Binder design against a YggU-like protein

The target is a YggU-like protein from Sordariomycetidae.

Target sequence: MNMVEWSVAPCGSSNLFLTSPSSIERHRKSDYEFQIKPNMSQLSSIRYVAATKKSPLATLLLKCHVKPGASKSREGVAAVTDDAVELCVSAQAREGEANKAVVIVLSKALGLAKSDLTITHGLKSRDKIVLINGKLAQGPEADVISRAQKLLRKASQV

Starting minibinder: SLEKLENAIQNFYNSLQNAGRQFADQVLVAFTRAIKKAEDAGRGTILTKKEIKELIDELKEIKKEYPEKVEEIYEEFKKEISQ

Computed backbone of the complex, before any changes:
């Protein structure tokens, strides 16, 4: 529901578009106010959490939907949508095996050590939240989200 | 106990979706930090009474930035983890 441009003040705002090449490449599109920005705050699937006194480094949260029991050749990032990072894992739907596979798939896709990844929500669910510590989460929010999105989408093309 | 705490966090996070996703996300980060501290101390995912109290105090500070609409949900969570 992030696409109502005329409901937003025109100066300096923009929104997320569905990664449609037709609107992104040629014209940043005439509608780039608040609703047009790559919309870090509009992505349900990739979310930035700023540093605080107790957590002095920023972190990144990924909302993942996991399909267990896939063939080994299909294991990986299947898609990145506004609502979820879709993952296929070959492990059965047993809690511990699927969770380990999720960490492995994301570690490879993001180029991170497994210790940088923690499943913080949904340990027994196909809908999981994965917390990312470390270098990938540091920097300006927009850049962090864009970089993570790019890496995950690149992995989904394999 | 781990399943109970995990279930409480899941319920809390899900209940917070309408109150503010940003606050819910900060709760998950605080919880993860607490669990990692317990793991580093060799206790697995078991939090001591002191650590639970510290987590509750941290959540109180986070809650101050998102007042009122999360109060009932926060109190229910606090009750659950005190058991």

All structures and binding outcomes here are computer predictions, not measurements.

1. Is R33→N predicted to help or hurt? R33, in the binder's helix 2, rests against target K54.

Result: Neither, so the starting design remains the parent. N33 hydrogen-bonds to target S55 instead, and the binder shifts position. One loop contact seems to substitute for another.

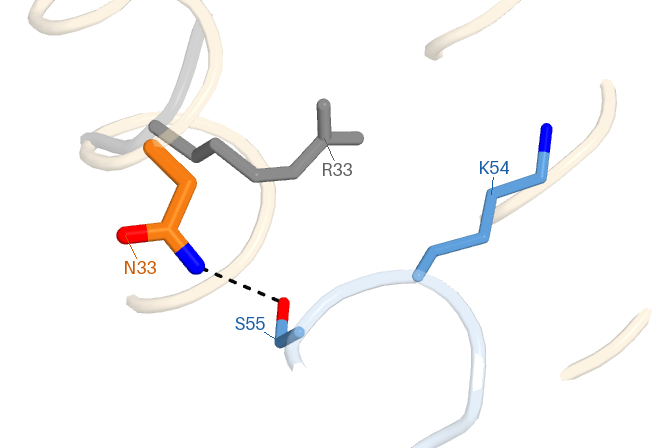
R33→N beside target K54 and S55, with the old side chain gray, the new one orange and target residues blue. Each close-up shows one of several predicted models, with close polar atoms joined by dashes; some don't hold up in repeat predictions, and the text doesn't count them.

2. Is L28→E likely to harm binding? Binder L28, in helix 2, lies against target H121 and I129.

Result: Yes, likely harmful, and the swap is dropped. The variant has no reliably predicted placement. A carboxylate is probably a poor replacement for leucine beside the nonpolar I129.

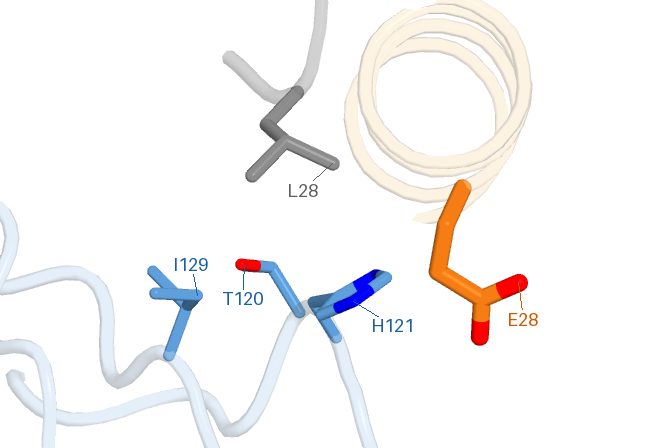
L28→E near target T120, H121 and I129, with the variant laid onto the parent's pose.

3. Could E6→R with Q10→D give the binder a tighter hold? In helix 1, E6 only grazes target L123, and Q10 grazes target H121 and G122.

Result: Yes, a tighter predicted hold, and this variant becomes the parent. R6 lies against target L123, while D10 meets target H121 and hydrogen-bonds to it. The pose shifts, and binder T32 gains a hydrogen bond to target T120. Helix 1 appears better anchored, though this variant cannot divide the credit between the swaps.

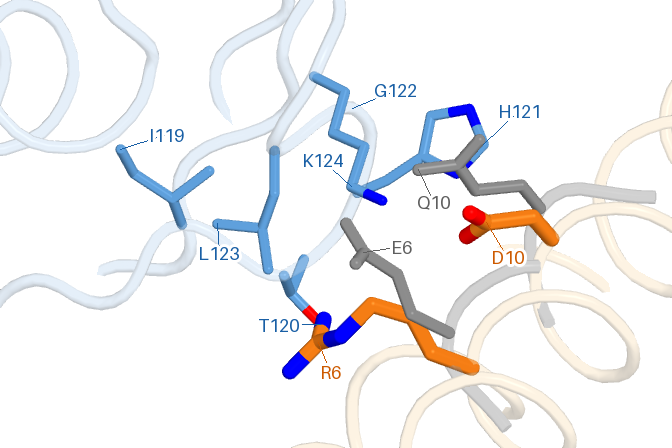
E6→R and Q10→D along target residues I119 to K124.

4. Are L28→K and E58→D together predicted to help or hurt? Binder L28 now touches target T120, H121 and I129, while E58, in helix 3, touches target K54.

Result: They hurt, and both are dropped. K28 hydrogen-bonds to target H121 and the T120 backbone but leaves I129, and D58 forms a salt bridge with target K54. The pose shifts, parting binder R6 from target L123. Lost nonpolar contact may outweigh the new polar bonds, but neither swap is tested alone.

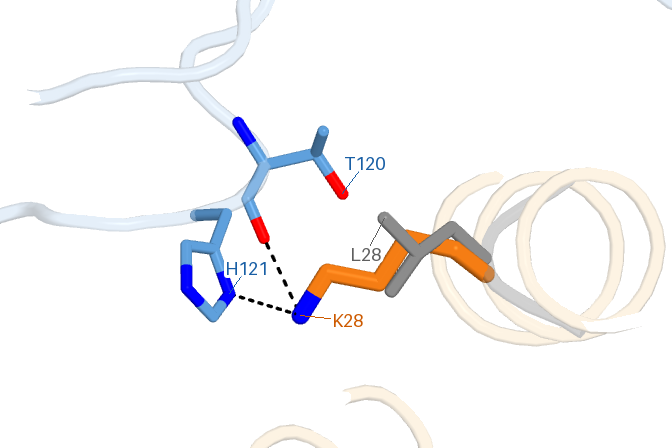
L28→K near target T120 and H121, with the parent laid onto the new pose.

5. Is E58→K likely to harm binding? Binder E58 sits against the positively charged target K54.

Result: Yes, likely harmful, so E58 stays. K58 hardly reaches that lysine, and binder R33 also leaves it, hydrogen-bonding to the backbone of target L57. Repulsion between the lysines is a plausible cause.

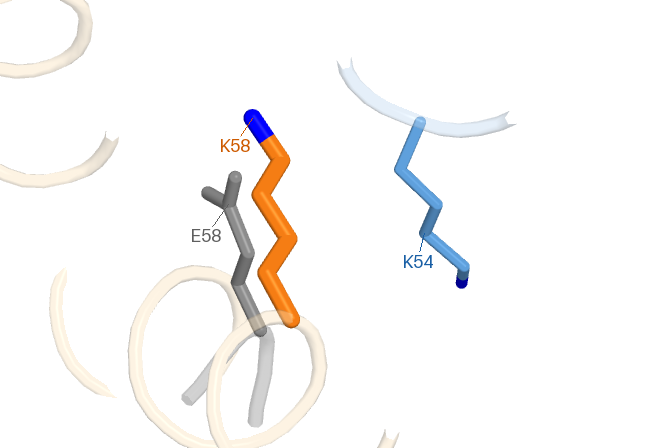
E58→K beside target K54.

6. Could L28→Y tighten the hold? Binder L28 nestles against target T120, H121 and I129.

Result: No, the predicted hold is far looser, and the parent stands. No dependable pose emerges. Tyrosine's broad, rigid ring may not fit the space that leucine fills.

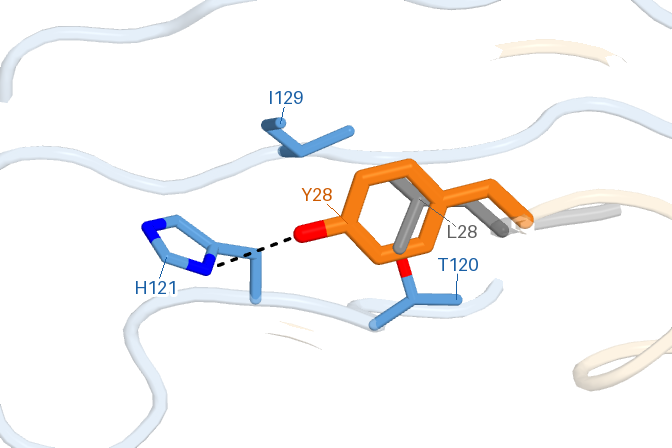
L28→Y near target T120, H121 and I129.

7. Are R6→H and V29→Y together predicted to help or hurt? Binder R6 touches target L123, and V29, in helix 2, touches target V49 and L131.

Result: They hurt badly, and neither is kept. The variant's placement is uncertain. Tyrosine could crowd the nonpolar strand surface that valine covers, or histidine could fall short of the loop, and the two effects cannot be separated.

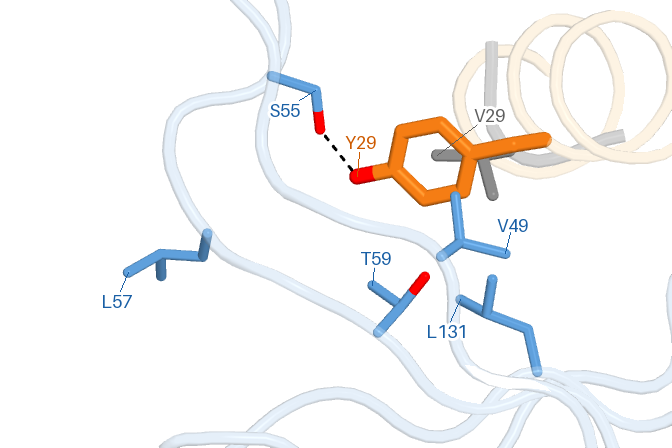
V29→Y among target V49, S55, L57, T59 and L131.

8. Are T32→V and E76→K likely to harm binding? Binder T32, in helix 2, touches target T118 and L131 and hydrogen-bonds to target T120. E76, in helix 4, has no lasting target contact.

Result: No, likely neutral, and the parent is unchanged. V32 touches the same residues without the hydrogen bond, and K76 stays clear of the target. Binder E3 loses a salt bridge to target K124, and binder L28 loses touch with target H121. Valine is shaped like threonine, which suggests that shape matters more than the hydroxyl here.

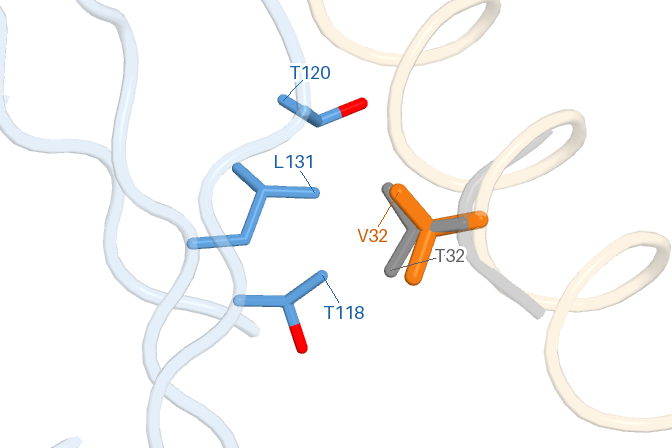
T32→V against target T118, T120 and L131.

9. Could R6→W tighten the hold? Binder R6 lies along L123 in a target loop.

Result: No, a looser hold is predicted, so R6 stays. W6 still touches that leucine, and binder R33 gains contact with target S55. These contacts do not explain the decline, though arginine's flexibility or charge may suit the loop better.

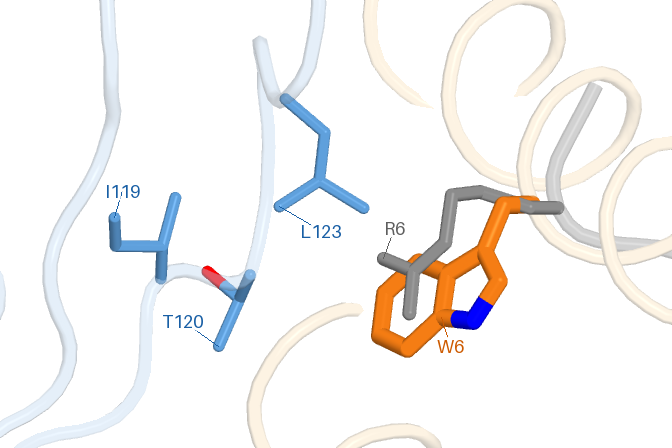
R6→W near target I119, T120 and L123.

10. Is K36→H predicted to help or hurt? Binder K36, in helix 2, hydrogen-bonds to target T118 and the backbone of target S115.

Result: It helps, and the variant becomes the parent. H36 keeps only the bond to T118, while binder R33 gains contact with target S55. The contacts offer no clear reason, but a less flexible side chain may be cheaper to hold in place.

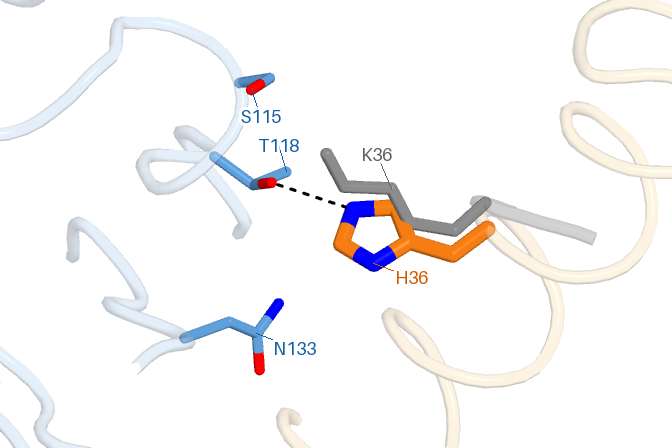
K36→H near target S115, T118 and N133.

11. Is D10→Q, a return to the starting residue, likely to harm binding? Binder D10 touches target H121 and hydrogen-bonds to it.

Result: Yes, likely harmful, so D10 stays. Q10 keeps the contact but loses the hydrogen bond. This isolates a contribution from aspartate, whose short side chain probably places an acceptor well for the histidine.

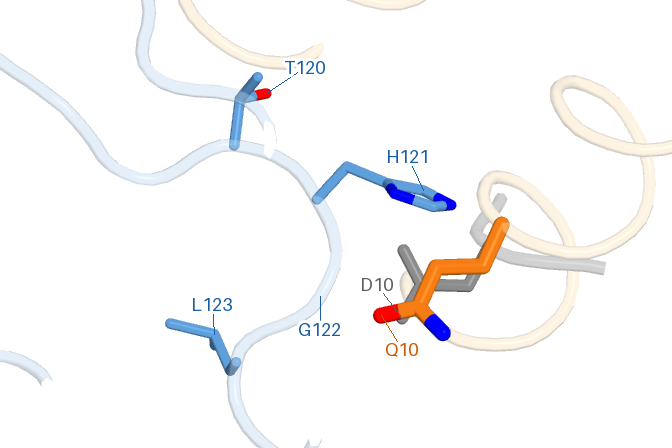
D10→Q beside target T120, H121, G122 and L123.

12. Could R21→S tighten the hold? Binder R21, in helix 2, lies against target R47, bringing positive charges together.

Result: Yes, a tighter predicted hold, and this is the new parent. S21 makes no persistent target contact, and the backbone of binder L28 gains a hydrogen bond to target T120. Relief of charge repulsion is the likely benefit: losing a contact can be useful.

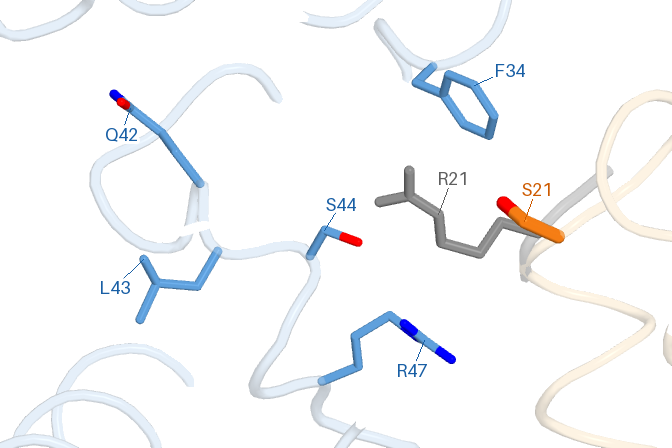
R21→S near target F34, Q42, L43, S44 and R47.

13. Is D25→H predicted to help or hurt? Binder D25, in helix 2, touches target L61 and forms a salt bridge with target R47.

Result: It hurts greatly and is dropped. H25 touches both residues, but the salt bridge is gone and the pose shifts. Binder Y13 loses its hydrogen bond to target R47, and binder R33 leaves target S55. The negative charge probably secures the arginine and the contacts around it.

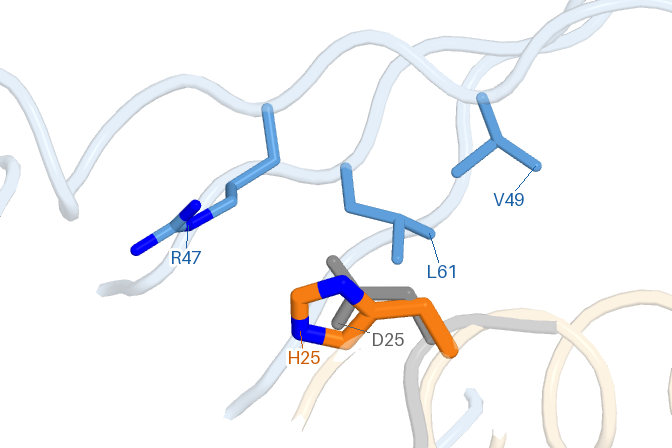
D25→H beside target R47, V49 and L61.

14. Is L28→F likely to harm binding? Binder L28 contacts target T120, H121 and I129, and its backbone hydrogen-bonds to T120.

Result: Yes, likely very harmful, so L28 stays. The prediction settles on no trustworthy pose. Phenylalanine fares badly just as tyrosine does, suggesting that the site needs leucine's size and shape as well as its nonpolar character.

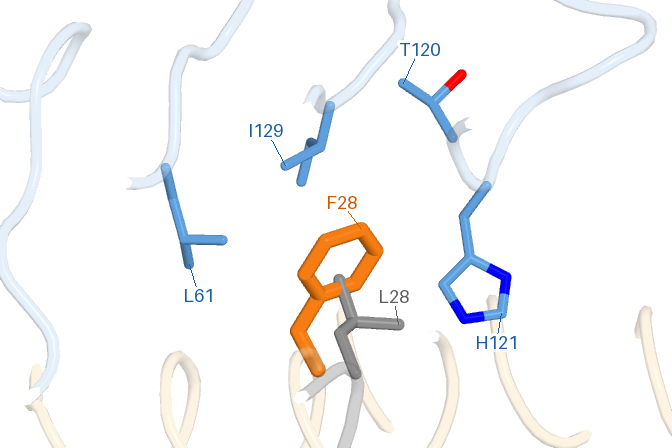
L28→F among target L61, T120, H121 and I129.

15. Could Y13→E tighten the hold? Binder Y13, in helix 1, hydrogen-bonds to target R47 and lies against target H121 and I129.

Result: No, a much looser hold is predicted, and Y13 stays. The variant cannot be placed with confidence. Glutamate could in principle pair with the arginine, but it probably cannot replace a ring that covers the neighbouring surface while its hydroxyl reaches R47.

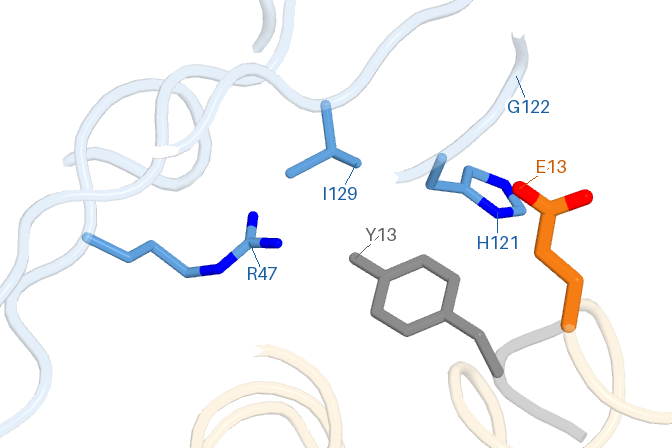
Y13→E near target R47, H121, G122 and I129, with the variant laid onto the parent's pose.

16. Is L28→E predicted to help or hurt in the current parent? Binder L28 still rests on target T120, H121 and I129, with its backbone bonded to T120.

Result: It hurts greatly and is again dropped. E28 hydrogen-bonds to target T120 and H121 but leaves I129. As the pose shifts, binder D25 gains contact with target V49, binder R6 leaves target L123, and binder N14 loses its hydrogen bond to target H121. As with lysine, polar bonds seem a poor trade for leucine's fit.

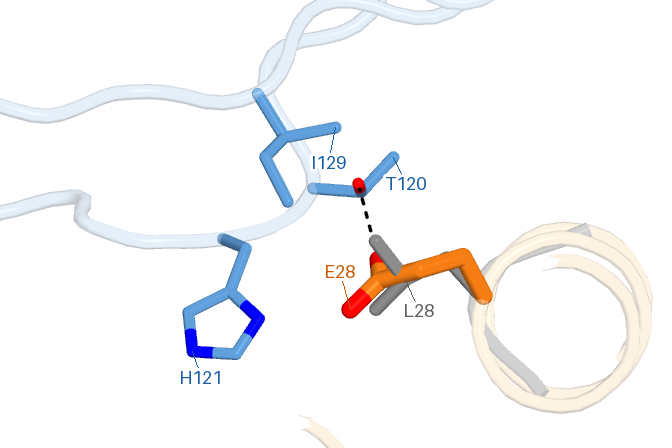
L28→E beside target T120, H121 and I129.

17. Is Q22→Y likely to harm binding? Binder Q22, in helix 2, makes no regular contact with the target.

Result: Yes, likely harmful, so Q22 stays. Y22 hydrogen-bonds to the backbone of target A50, and the pose shifts. Accommodating the ring may pull the binder from a better position, though no specific lost contact accounts for the decline.

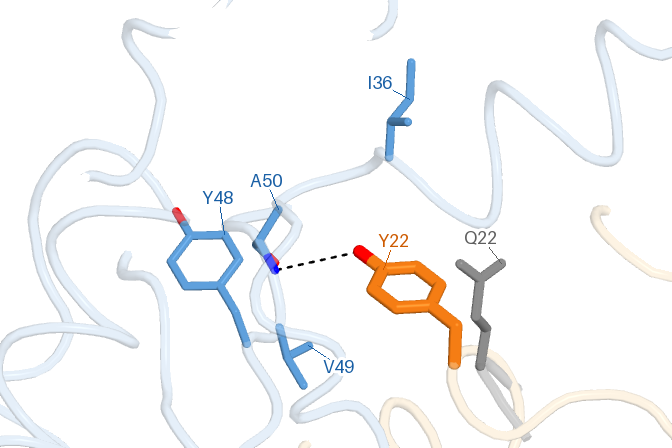
Q22→Y near target I36, Y48, V49 and A50.

18. Could D10→E with Q26→N tighten the hold? Binder D10 touches and hydrogen-bonds to target H121, while Q26, in helix 2, just brushes target V49.

Result: No, the predicted hold is far looser, and both swaps are dropped. E10 still touches target H121 but bonds to the backbone of target G122 instead, while N26 only brushes target V49. The pose shifts, and binder L28 loses its backbone bond to target T120. The longer acid may misalign the interface, as glutamine also misses the histidine bond, but Q26→N could contribute.

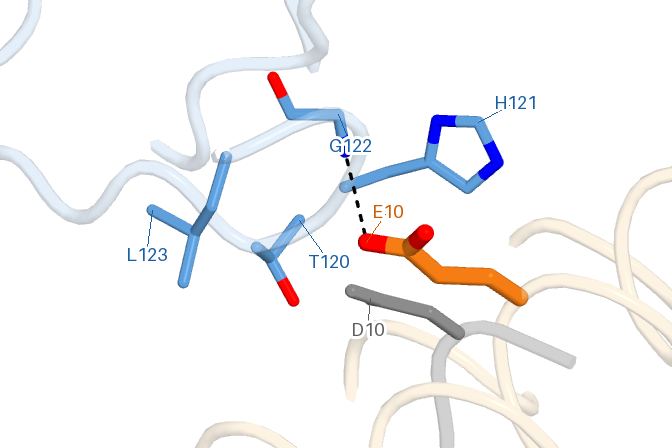
D10→E beside target T120, H121, G122 and L123.

The best design overall is variant 12, which carries E6→R, Q10→D, R21→S and K36→H. It is predicted to bind far better than the start, with a confidently modelled interface.

Final minibinder: SLEKLRNAIDNFYNSLQNAGSQFADQVLVAFTRAIHKAEDAGRGTILTKKEIKELIDELKEIKKEYPEKVEEIYEEFKKEISQ

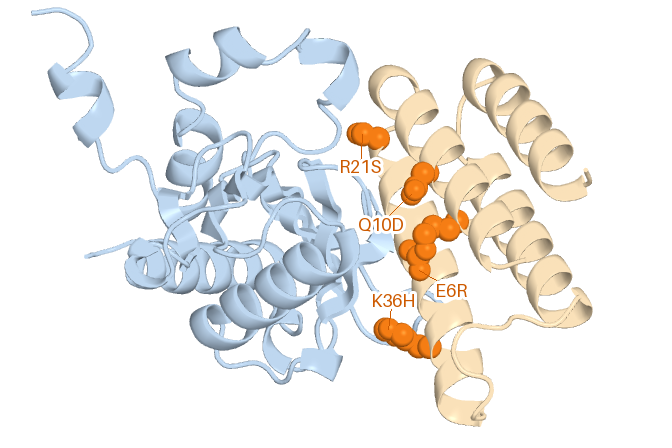
The final complex, with the target pale blue, the binder pale orange and side chains that differ from the start as orange spheres.

The predictions favor a close fit between binder helix 2 and the target's strands. Leucine at 28 covers target T120, H121 and I129. Valine at 29 meets target V49 and L131, and threonine or valine at 32 suits target T118, T120 and L131.

Around this patch, they favor specific polar partners. Target R47 wants aspartate at binder position 25, tyrosine at 13 and serine rather than arginine at 21. Target H121 takes hydrogen bonds from binder D10 and N14. At the edges, arginine at 6 suits target L123, histidine at 36 suits target T118, and glutamate at 58 suits target K54, while position 33 accepts arginine or asparagine.

The predictions argue against charged or aromatic side chains at binder position 28, bulky rings at 6 or 22, longer side chains at 10, and positive charges facing target R47 or K54. They give little reward for a new hydrogen bond that disturbs the existing fit.